Interviewer: The target is a type II toxin-antitoxin system VapC family toxin from a Nitrososphaerota archaeon.

Target sequence: MADSGRDQEHLGIDTNVLVAYLDNEHPLHPETSSLSRKSAAFCPTVIHEAYHTLVFKMKWDKQEASEVLTEVIADENNAFVNQTVRTTKVGLNMSVGHGLGGRDSLILATYLSAGLKNFLTYDKALLSLRVASYGKNSLRIRHP

Starting minibinder: MRELTREERARLLREAAIRAILRVMEEAARAGRSPDEIYQAALDTWNRLTAGSDVKVSAHVLVFYDRFMRARQ

Here is the predicted structure of the unmutated complex.
């Protein structure tokens, strides 16, 4: 059967996982090894939040953080998933339905709309959902 | 011609360090080193080149190592 969902093998990445991957002193850094062997997917929300965390919480130089994140999304094995009006509306509906913040629901909606099957996060509230669904698409929410 | 700023010097050093770790990883791979040995060679090279400099972030090592290893699959 032809694989019409090439992105379905990509692991949708939450900000806290991306930050742990990039910070070799992070307590959870060893758990991010799955990013090394598999293709990942990112969205604007995750990249923007990672930049903010790296620079303003972790005090990375702005230019260094920008260059590292640019290199992450420039990797041809990774997917960069854009956000649209439709995706945003799906996210707003999910926020109301699951009691999620707008940021969380937008990320889930983005990866769901792209047909991803797996989403990696350390966030306990998201993990408690176990699965998010939209139409025929479902997204398993997993710890790395 | 003006002197380079601190930021410009750091950028050029990062670029040079990236080129060096790419070369070191290729050499280690040709020598039959394990994945862990390839990573450590790159990290040691990065740390040596950037020691005492304004280049404080070493995340490039992991990002380029992972890209390097995936290209070999």
């Amino acid at each position: 059967m032809a694989d019409s969902g090439r992105d379905q093998e990509h692991l949708g990445i939450d900000t806290n996982v991306l930050v742990a991957y990039l910070d070799n002193e992070h307590p959870l850094h060893p758990e991010t090894s799955s990013l090394s062997r598999k293709s990942a997917a990112f969205c604007p929300t995750v990249i923007h939040e990672a930049y903010h965390t790296l620079v303003f919480k972790m005090k990375w130089d702005k230019q260094e953080a920008s260059e590292v994140l640019t290199e992450v999304i420039a990797d041809e094995n990774n997917a960069f998933v854009n956000q649209t009006v439709r995706t945003t509306k799906v996210g707003l509906n999910m926020s109301v339905g699951h009691g999620l913040g707008g940021r969380d629901s937008l990320i889930l909606a983005t990866y769901l709309s792209a047909g991803l099957k797996n989403f990696l996060t350390y966030d306990k509230a998201l993990l408690s959902l176990r699965v998010a669904s939209y139409g025929k698409n479902s997204l398993r929410i997993r710890h790395p | 011609m003006r002197e380079l700023t601190r930021e410009e010097r750091a950028r050029l050093l990062r670029e040079a360090a990236i080129r060096a770790i790419l070369r070191v990883m290729e050499e280690a791979a040709r020598a039959g080193r394990s994945p862990d040995e390839i990573y450590q060679a790159a990290l040691d090279t990065w740390n040596r080149l950037t020691a005492g400099s304004d280049v404080k972030v070493s995340a490039h090592v992991l990002v380029f190592y992972d890209r390097f290893m995936r290209a070999r699959q």

All structures and binding effects here are computed predictions, not experimental measurements.

Would the binder mutant H60->Y be preferred over the starting design?

Designer: Yes, it is predicted to bind better. In the binder's third helix, H60 lies against target E67 and V68 and hydrogen-bonds to E71. Tyrosine gives up that bond but also reaches target E64, touching it and bonding to its backbone. The longer ring probably spans this target helix better. This mutant becomes the current lead.

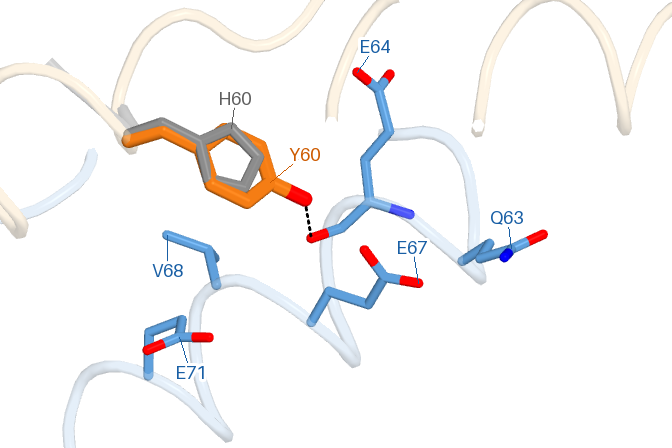
H60->Y near target E64, E67, V68 and E71, with the old side chain gray, the new one orange and target residues blue. The close-ups each come from a single predicted structure, whose polar contacts are dashed; the text goes by what most predictions agree on, which may be fewer bonds.

Interviewer: Does L62->G raise binding?

Designer: It doesn't; it lowers predicted binding sharply. L62, in the third helix, rests against target Y21, and the mutant has no reliable placement. Glycine removes that hydrophobic contact and may also loosen the helix.

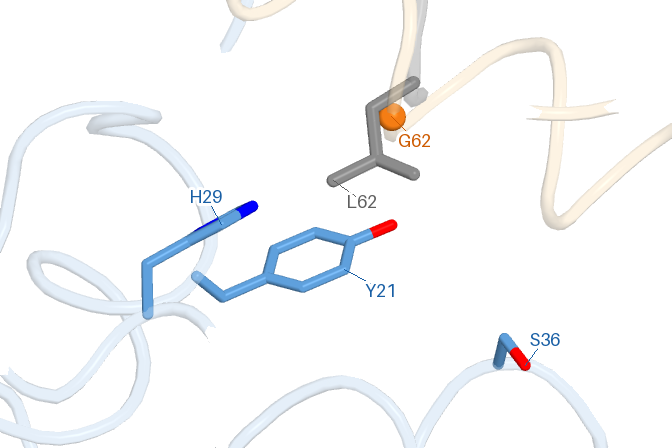
L62->G beside target Y21, H29 and S36.

Interviewer: Does F64->A reduce affinity?

Designer: Yes, modelled affinity drops steeply. The binder's F64 leans from the third helix onto target E71, and with alanine no convincing complex emerges. A methyl group is presumably too small to replace the ring.

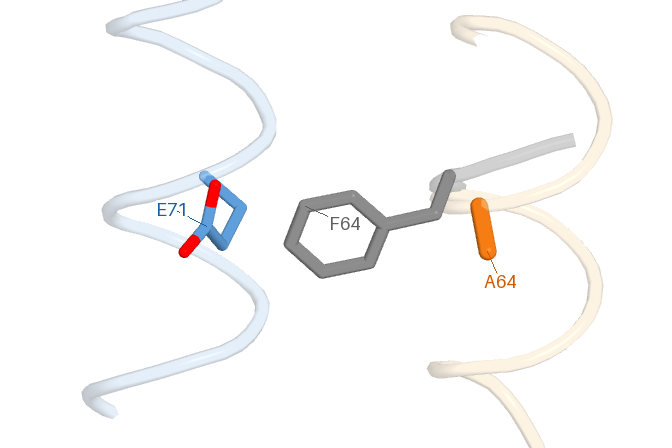
F64->A beside target E71.

Interviewer: Is R9->Q + R11->K + V57->T harmful or helpful?

Designer: Very helpful, according to the prediction. In the first helix, position 9 has no stable target contact either way, while R11, which only grazes target Q63, becomes a lysine forming a salt bridge with target E67. In the loop, T57 keeps valine's contacts with target W60 and E64, including a backbone hydrogen bond to E64. Binder Y60 switches its hydrogen bond to target E67, and binder D66 loses one to target S36.

The new charge pair suits this acidic patch, but no substitution can be credited alone. All three enter the current lead.

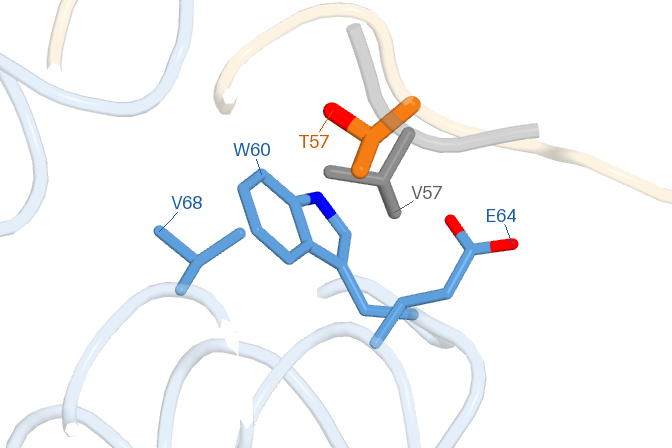
V57->T near target W60, E64 and V68.

Interviewer: Is binding increased, decreased or unchanged by V63->I + R67->M + Q73->E?

Designer: Greatly decreased, in the model. Binder V63 touches target E71 and V72, whereas isoleucine keeps only E71. Binder R67 bonds to target E71 through both charge and backbone and lies against D75; methionine merely brushes E71. The binder's last residue loses its faint contact with target R37. The whole binder shifts, and its loop loses the backbone bonds to target E64. Removing positive charge near an acidic surface may contribute.

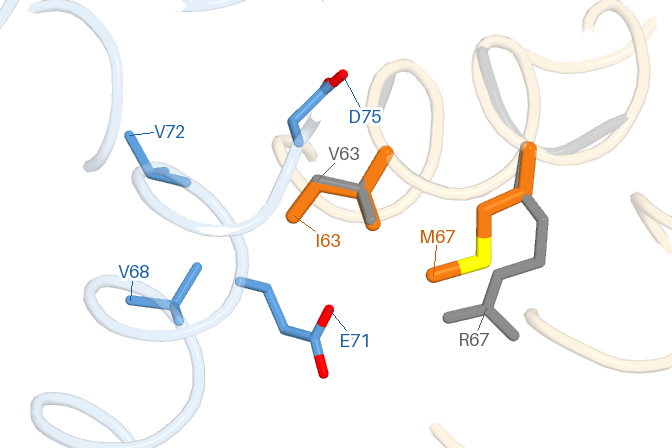
V63->I + R67->M near target E71, V72 and D75, with the old binder overlaid on the new pose.

Interviewer: What is the net effect of D66->M?

Designer: A large net loss in predicted binding. Both side chains reach from the third helix to target Y21 and S36, but only aspartate hydrogen-bonds to Y21. Filling the space without that bond appears insufficient.

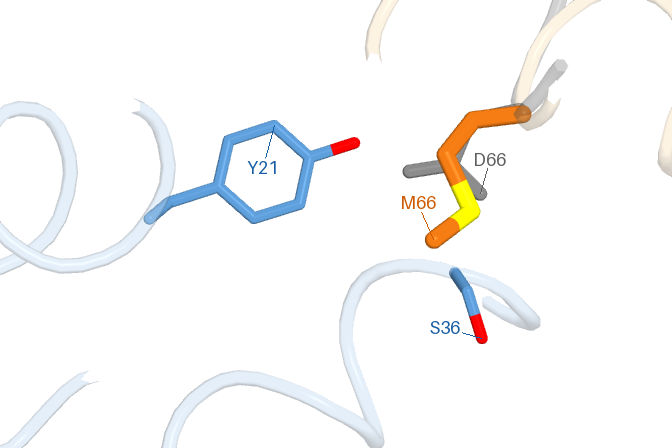
D66->M beside target Y21 and S36.

Interviewer: Would F64->W + A71->E be preferred over the current lead?

Designer: No, the current lead is expected to bind far better. Tryptophan meets target E71 as phenylalanine does, and binder position 71, further along the third helix, only skims target N77 either way. These contacts don't explain the loss.

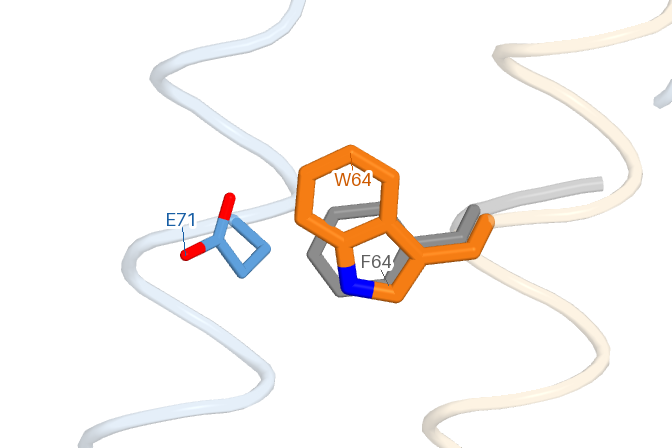
F64->W beside target E71.

Interviewer: Say whether V55->N + T57->V + V63->N raises binding.

Designer: It doesn't; computed binding falls steeply, leaving no dependable pose. In the current lead, loop residue V55 hardly reaches target E64, T57 contacts target W60 and E64, and V63 sits against target E71 and V72. Valine at 57 is compatible with the earlier complexes, so I suspect polar asparagine at the partly hydrophobic site of 63, though it isn't tested alone.

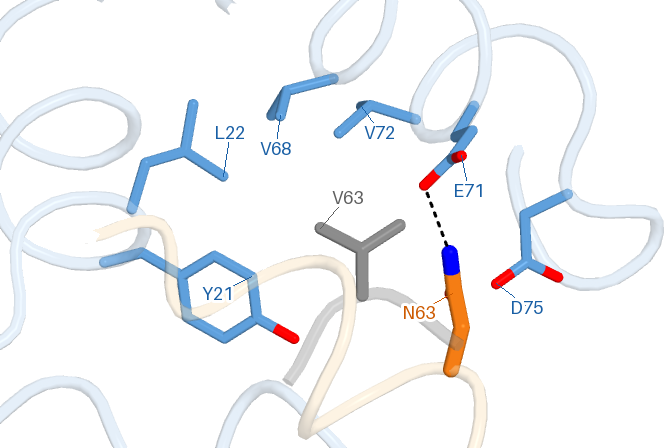
V63->N among target V68, E71 and V72.

Interviewer: Does R70->I reduce affinity?

Designer: Yes, predicted affinity decreases greatly. Near the end of the third helix, R70 forms a salt bridge with target D75 and hydrogen bonds to the backbone of L35 and K38. Isoleucine touches target R37, K38 and N77 but can make none of those bonds. New contacts elsewhere, including a bridge from binder R67 to target D75, apparently don't compensate.

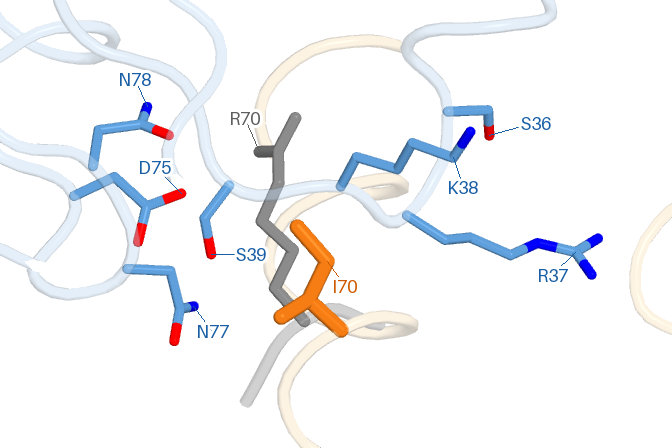
R70->I near target R37, K38, D75 and N77.

Interviewer: Is K56->N + Y60->H harmful or helpful?

Designer: Very harmful, the model suggests. In the loop, asparagine keeps lysine's backbone bond to target E64 but loses the packing against it. Histidine at 60 touches target V68 and E71, giving up tyrosine's contacts with E64 and E67. That fits the earlier preference for tyrosine, although either substitution could contribute.

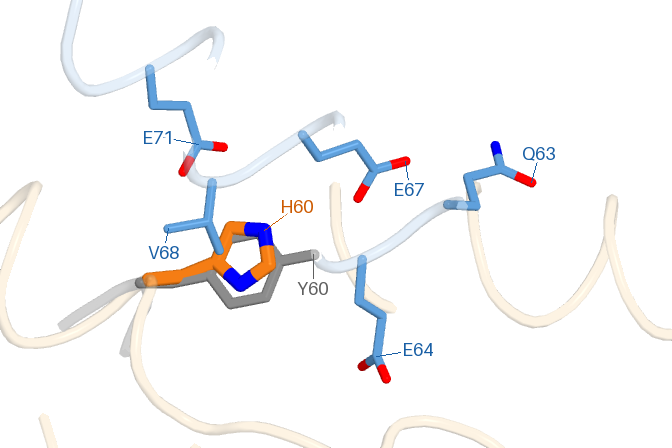
Y60->H near target E64, E67, V68 and E71.

Interviewer: How would you classify binding after T57->S + D66->R + Q73->R?

Designer: Strongly decreased in the prediction, with no trustworthy placement. The substitutions affect binder T57's packing against target W60 and E64, D66's hydrogen bond to target Y21, and Q73's light touch on target R37. A lost methyl group or the reversed charge might matter, but their effects can't be separated.

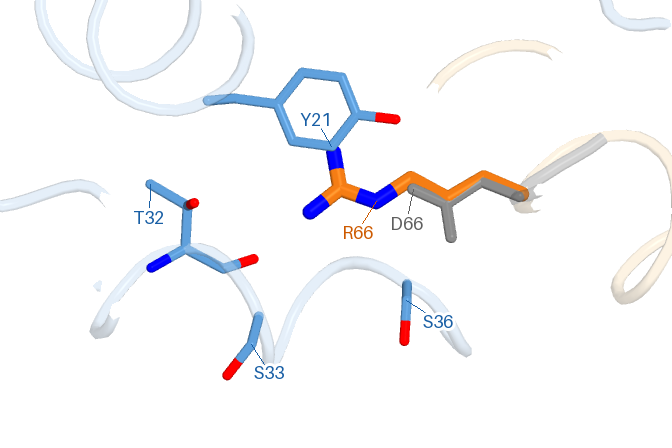
D66->R near target Y21 and S36, with the mutant overlaid on the earlier design's pose.

Interviewer: What is the net effect of R14->F + V63->P + R70->A?

Designer: A heavy net loss in computed binding, and the complex becomes uncertain. Phenylalanine cannot make the salt bridges from first-helix R14 to target E64 and E67, nor can alanine replace R70's bonds to target L35, K38 and D75. Proline may also distort the third helix where it meets target E71 and V72.

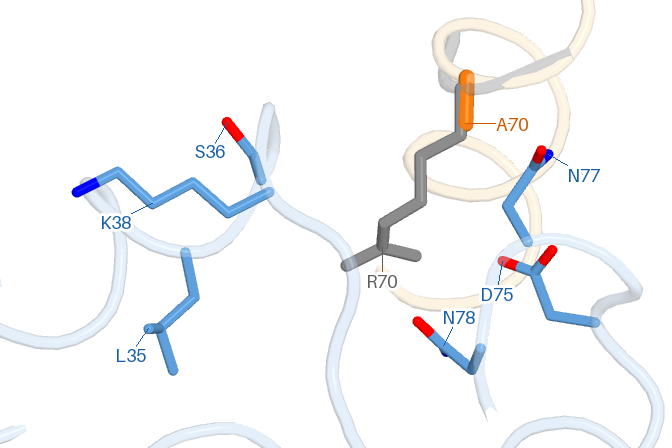
R70->A near target L35, K38 and D75, with the mutant overlaid on the earlier design's pose.

Interviewer: Would R70->V be preferred for engaging the target?

Designer: No, the current lead is predicted to bind much better. Valine touches target R37 and N77, and binder Q73 gains a bond to R37's backbone, but arginine's salt bridge and backbone bonds disappear. As with isoleucine, a short hydrophobic side chain seems ill suited to this polar site.

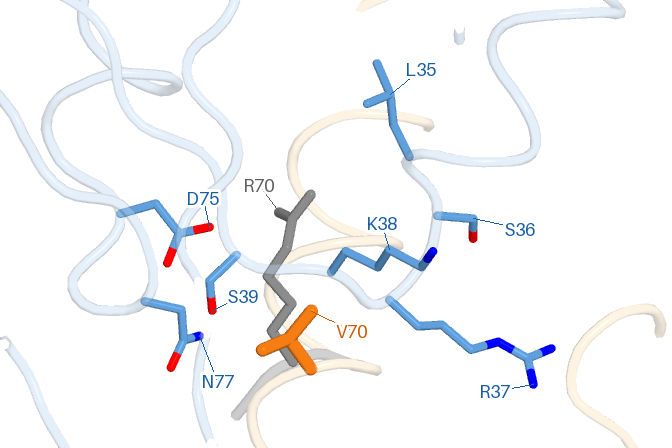
R70->V near target R37, D75 and N77.

Interviewer: Does K11->Y + L62->M raise binding?

Designer: It doesn't; it lowers modelled binding by a wide margin. Tyrosine at 11 scarcely reaches target E67, where lysine forms a salt bridge. Methionine at 62 stays against target Y21 and adds a backbone hydrogen bond to it. The missing charge pair is a plausible cause, though methionine may have its own cost.

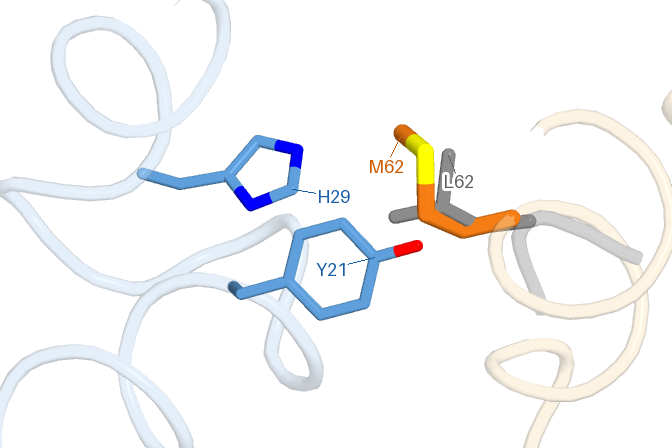
L62->M beside target Y21 and H29.

Interviewer: Does M25->I + Y65->H reduce affinity?

Designer: No, predicted affinity increases. Neither position 25 in the first helix nor 65 in the third has a lasting target contact, before or after. Binder D66 does regain its hydrogen bond to target S36. The pair may adjust how the binder's helices sit together, but direct contacts don't explain the gain. Both join the current lead.

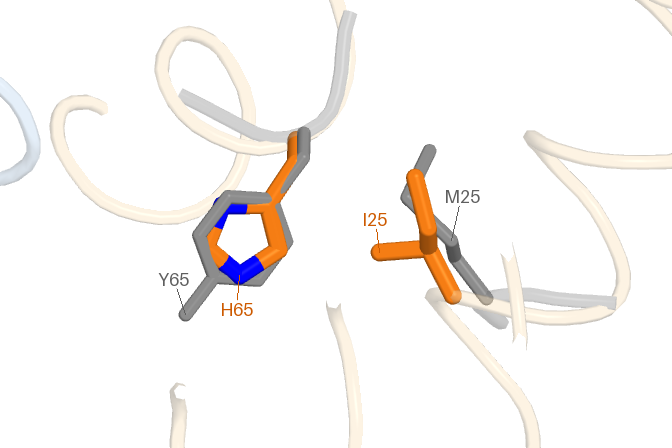
M25->I + Y65->H in the binder, with no target residue close enough to draw.

Interviewer: Is Y60->S harmful or helpful?

Designer: Harmful, by the prediction. Serine hydrogen-bonds to target E71 but loses tyrosine's bond to E67 and its packing across E64, E67 and V68. Binder R14 moves a salt bridge from target E64 to E71, while binder R67 loses its own to E71. A hydroxyl without the ring seems to cover too little surface.

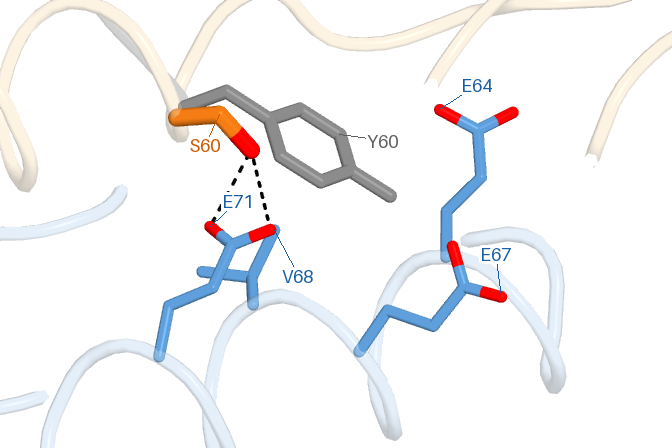
Y60->S near target E64, E67, V68 and E71.

Interviewer: Classify the effect of K56->R + D66->R on binding.

Designer: Decreased, as computed. Arginine at 56 keeps lysine's contacts with target E64. At 66, it trades aspartate's hydrogen bonds to target Y21 and S36 for bonds to L35, K38, D75 and N78. Meanwhile, binder R70 loses its bonds to target L35 and D75, and binder V63 leaves target V72. The arginines at 66 and 70 may be competing for one site.

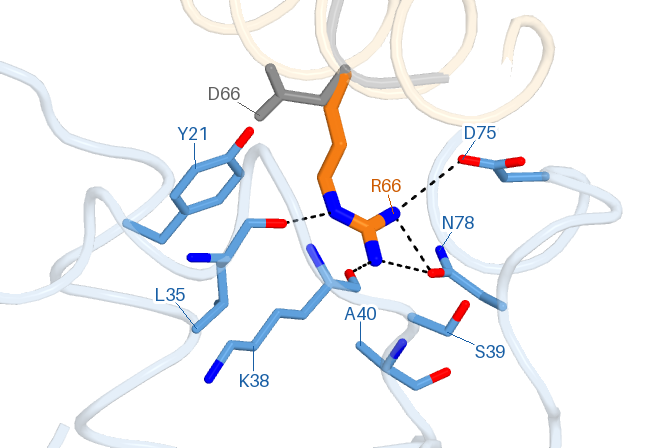
D66->R among target Y21, L35, K38, D75 and N78.

Interviewer: What is the net effect of P35->A + R70->E?

Designer: A large net loss in expected binding, with no credible pose. Binder P35, in the second helix, only brushes target R37. Glutamate at 70 replaces the partner of target D75 with a like charge. Given the other substitutions at 70, that is the likelier cause, though it isn't isolated.

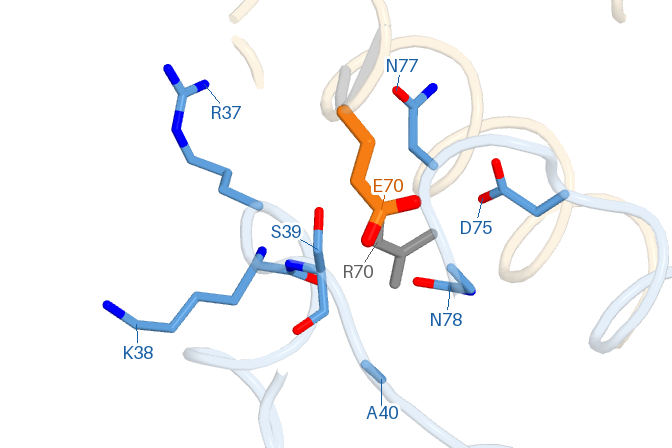
R70->E near target K38, D75 and N77, with the mutant overlaid on the earlier design's pose.

Interviewer: Which design is best overall?

Designer: The one carrying R9->Q + R11->K + M25->I + V57->T + H60->Y + Y65->H. It is predicted to bind far better than the starting design, with a confidently modelled interface.

Final sequence: MRELTREEQAKLLREAAIRAILRVIEEAARAGRSPDEIYQAALDTWNRLTAGSDVKTSAYVLVFHDRFMRARQ

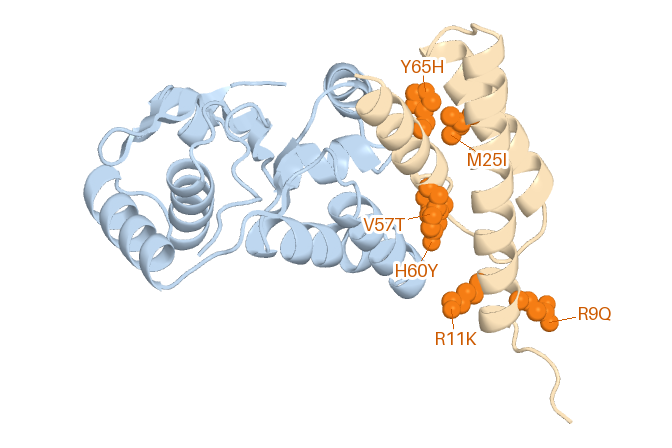
The final complex, with the target pale blue, the binder pale orange and side chains that differ from the start as orange spheres.

Interviewer: What does this target want from a binder?

Designer: The predictions favor positive charge and close packing along the target's acidic stretch of E64, E67, E71 and D75. Binder R14, R67 and R70 supply the salt bridges, and R70 also bonds to the target backbone. Tyrosine is favored at binder position 60, spanning target E64, E67 and V68, as is aspartate at 66, bonding to target Y21 and S36.

Binder A59, L62, V63 and F64 provide hydrophobic packing, while loop residues K56 and T57 hold target E64 through their backbone. Binder Q9, K11 and T57 are supported only as a group, and K11's salt bridge is not among the final design's steady contacts. The I25 and H65 pair suggests that positions outside the interface matter too.

The predictions argue against stripping the side chain at binder position 62 or 64, shrinking 60, or replacing the polar bonds at 66 and 70 with hydrophobic contact. Less certainly, since these come in combinations, they disfavor changing V63, putting an acid at 70, or adding an arginine that competes for R70's partners.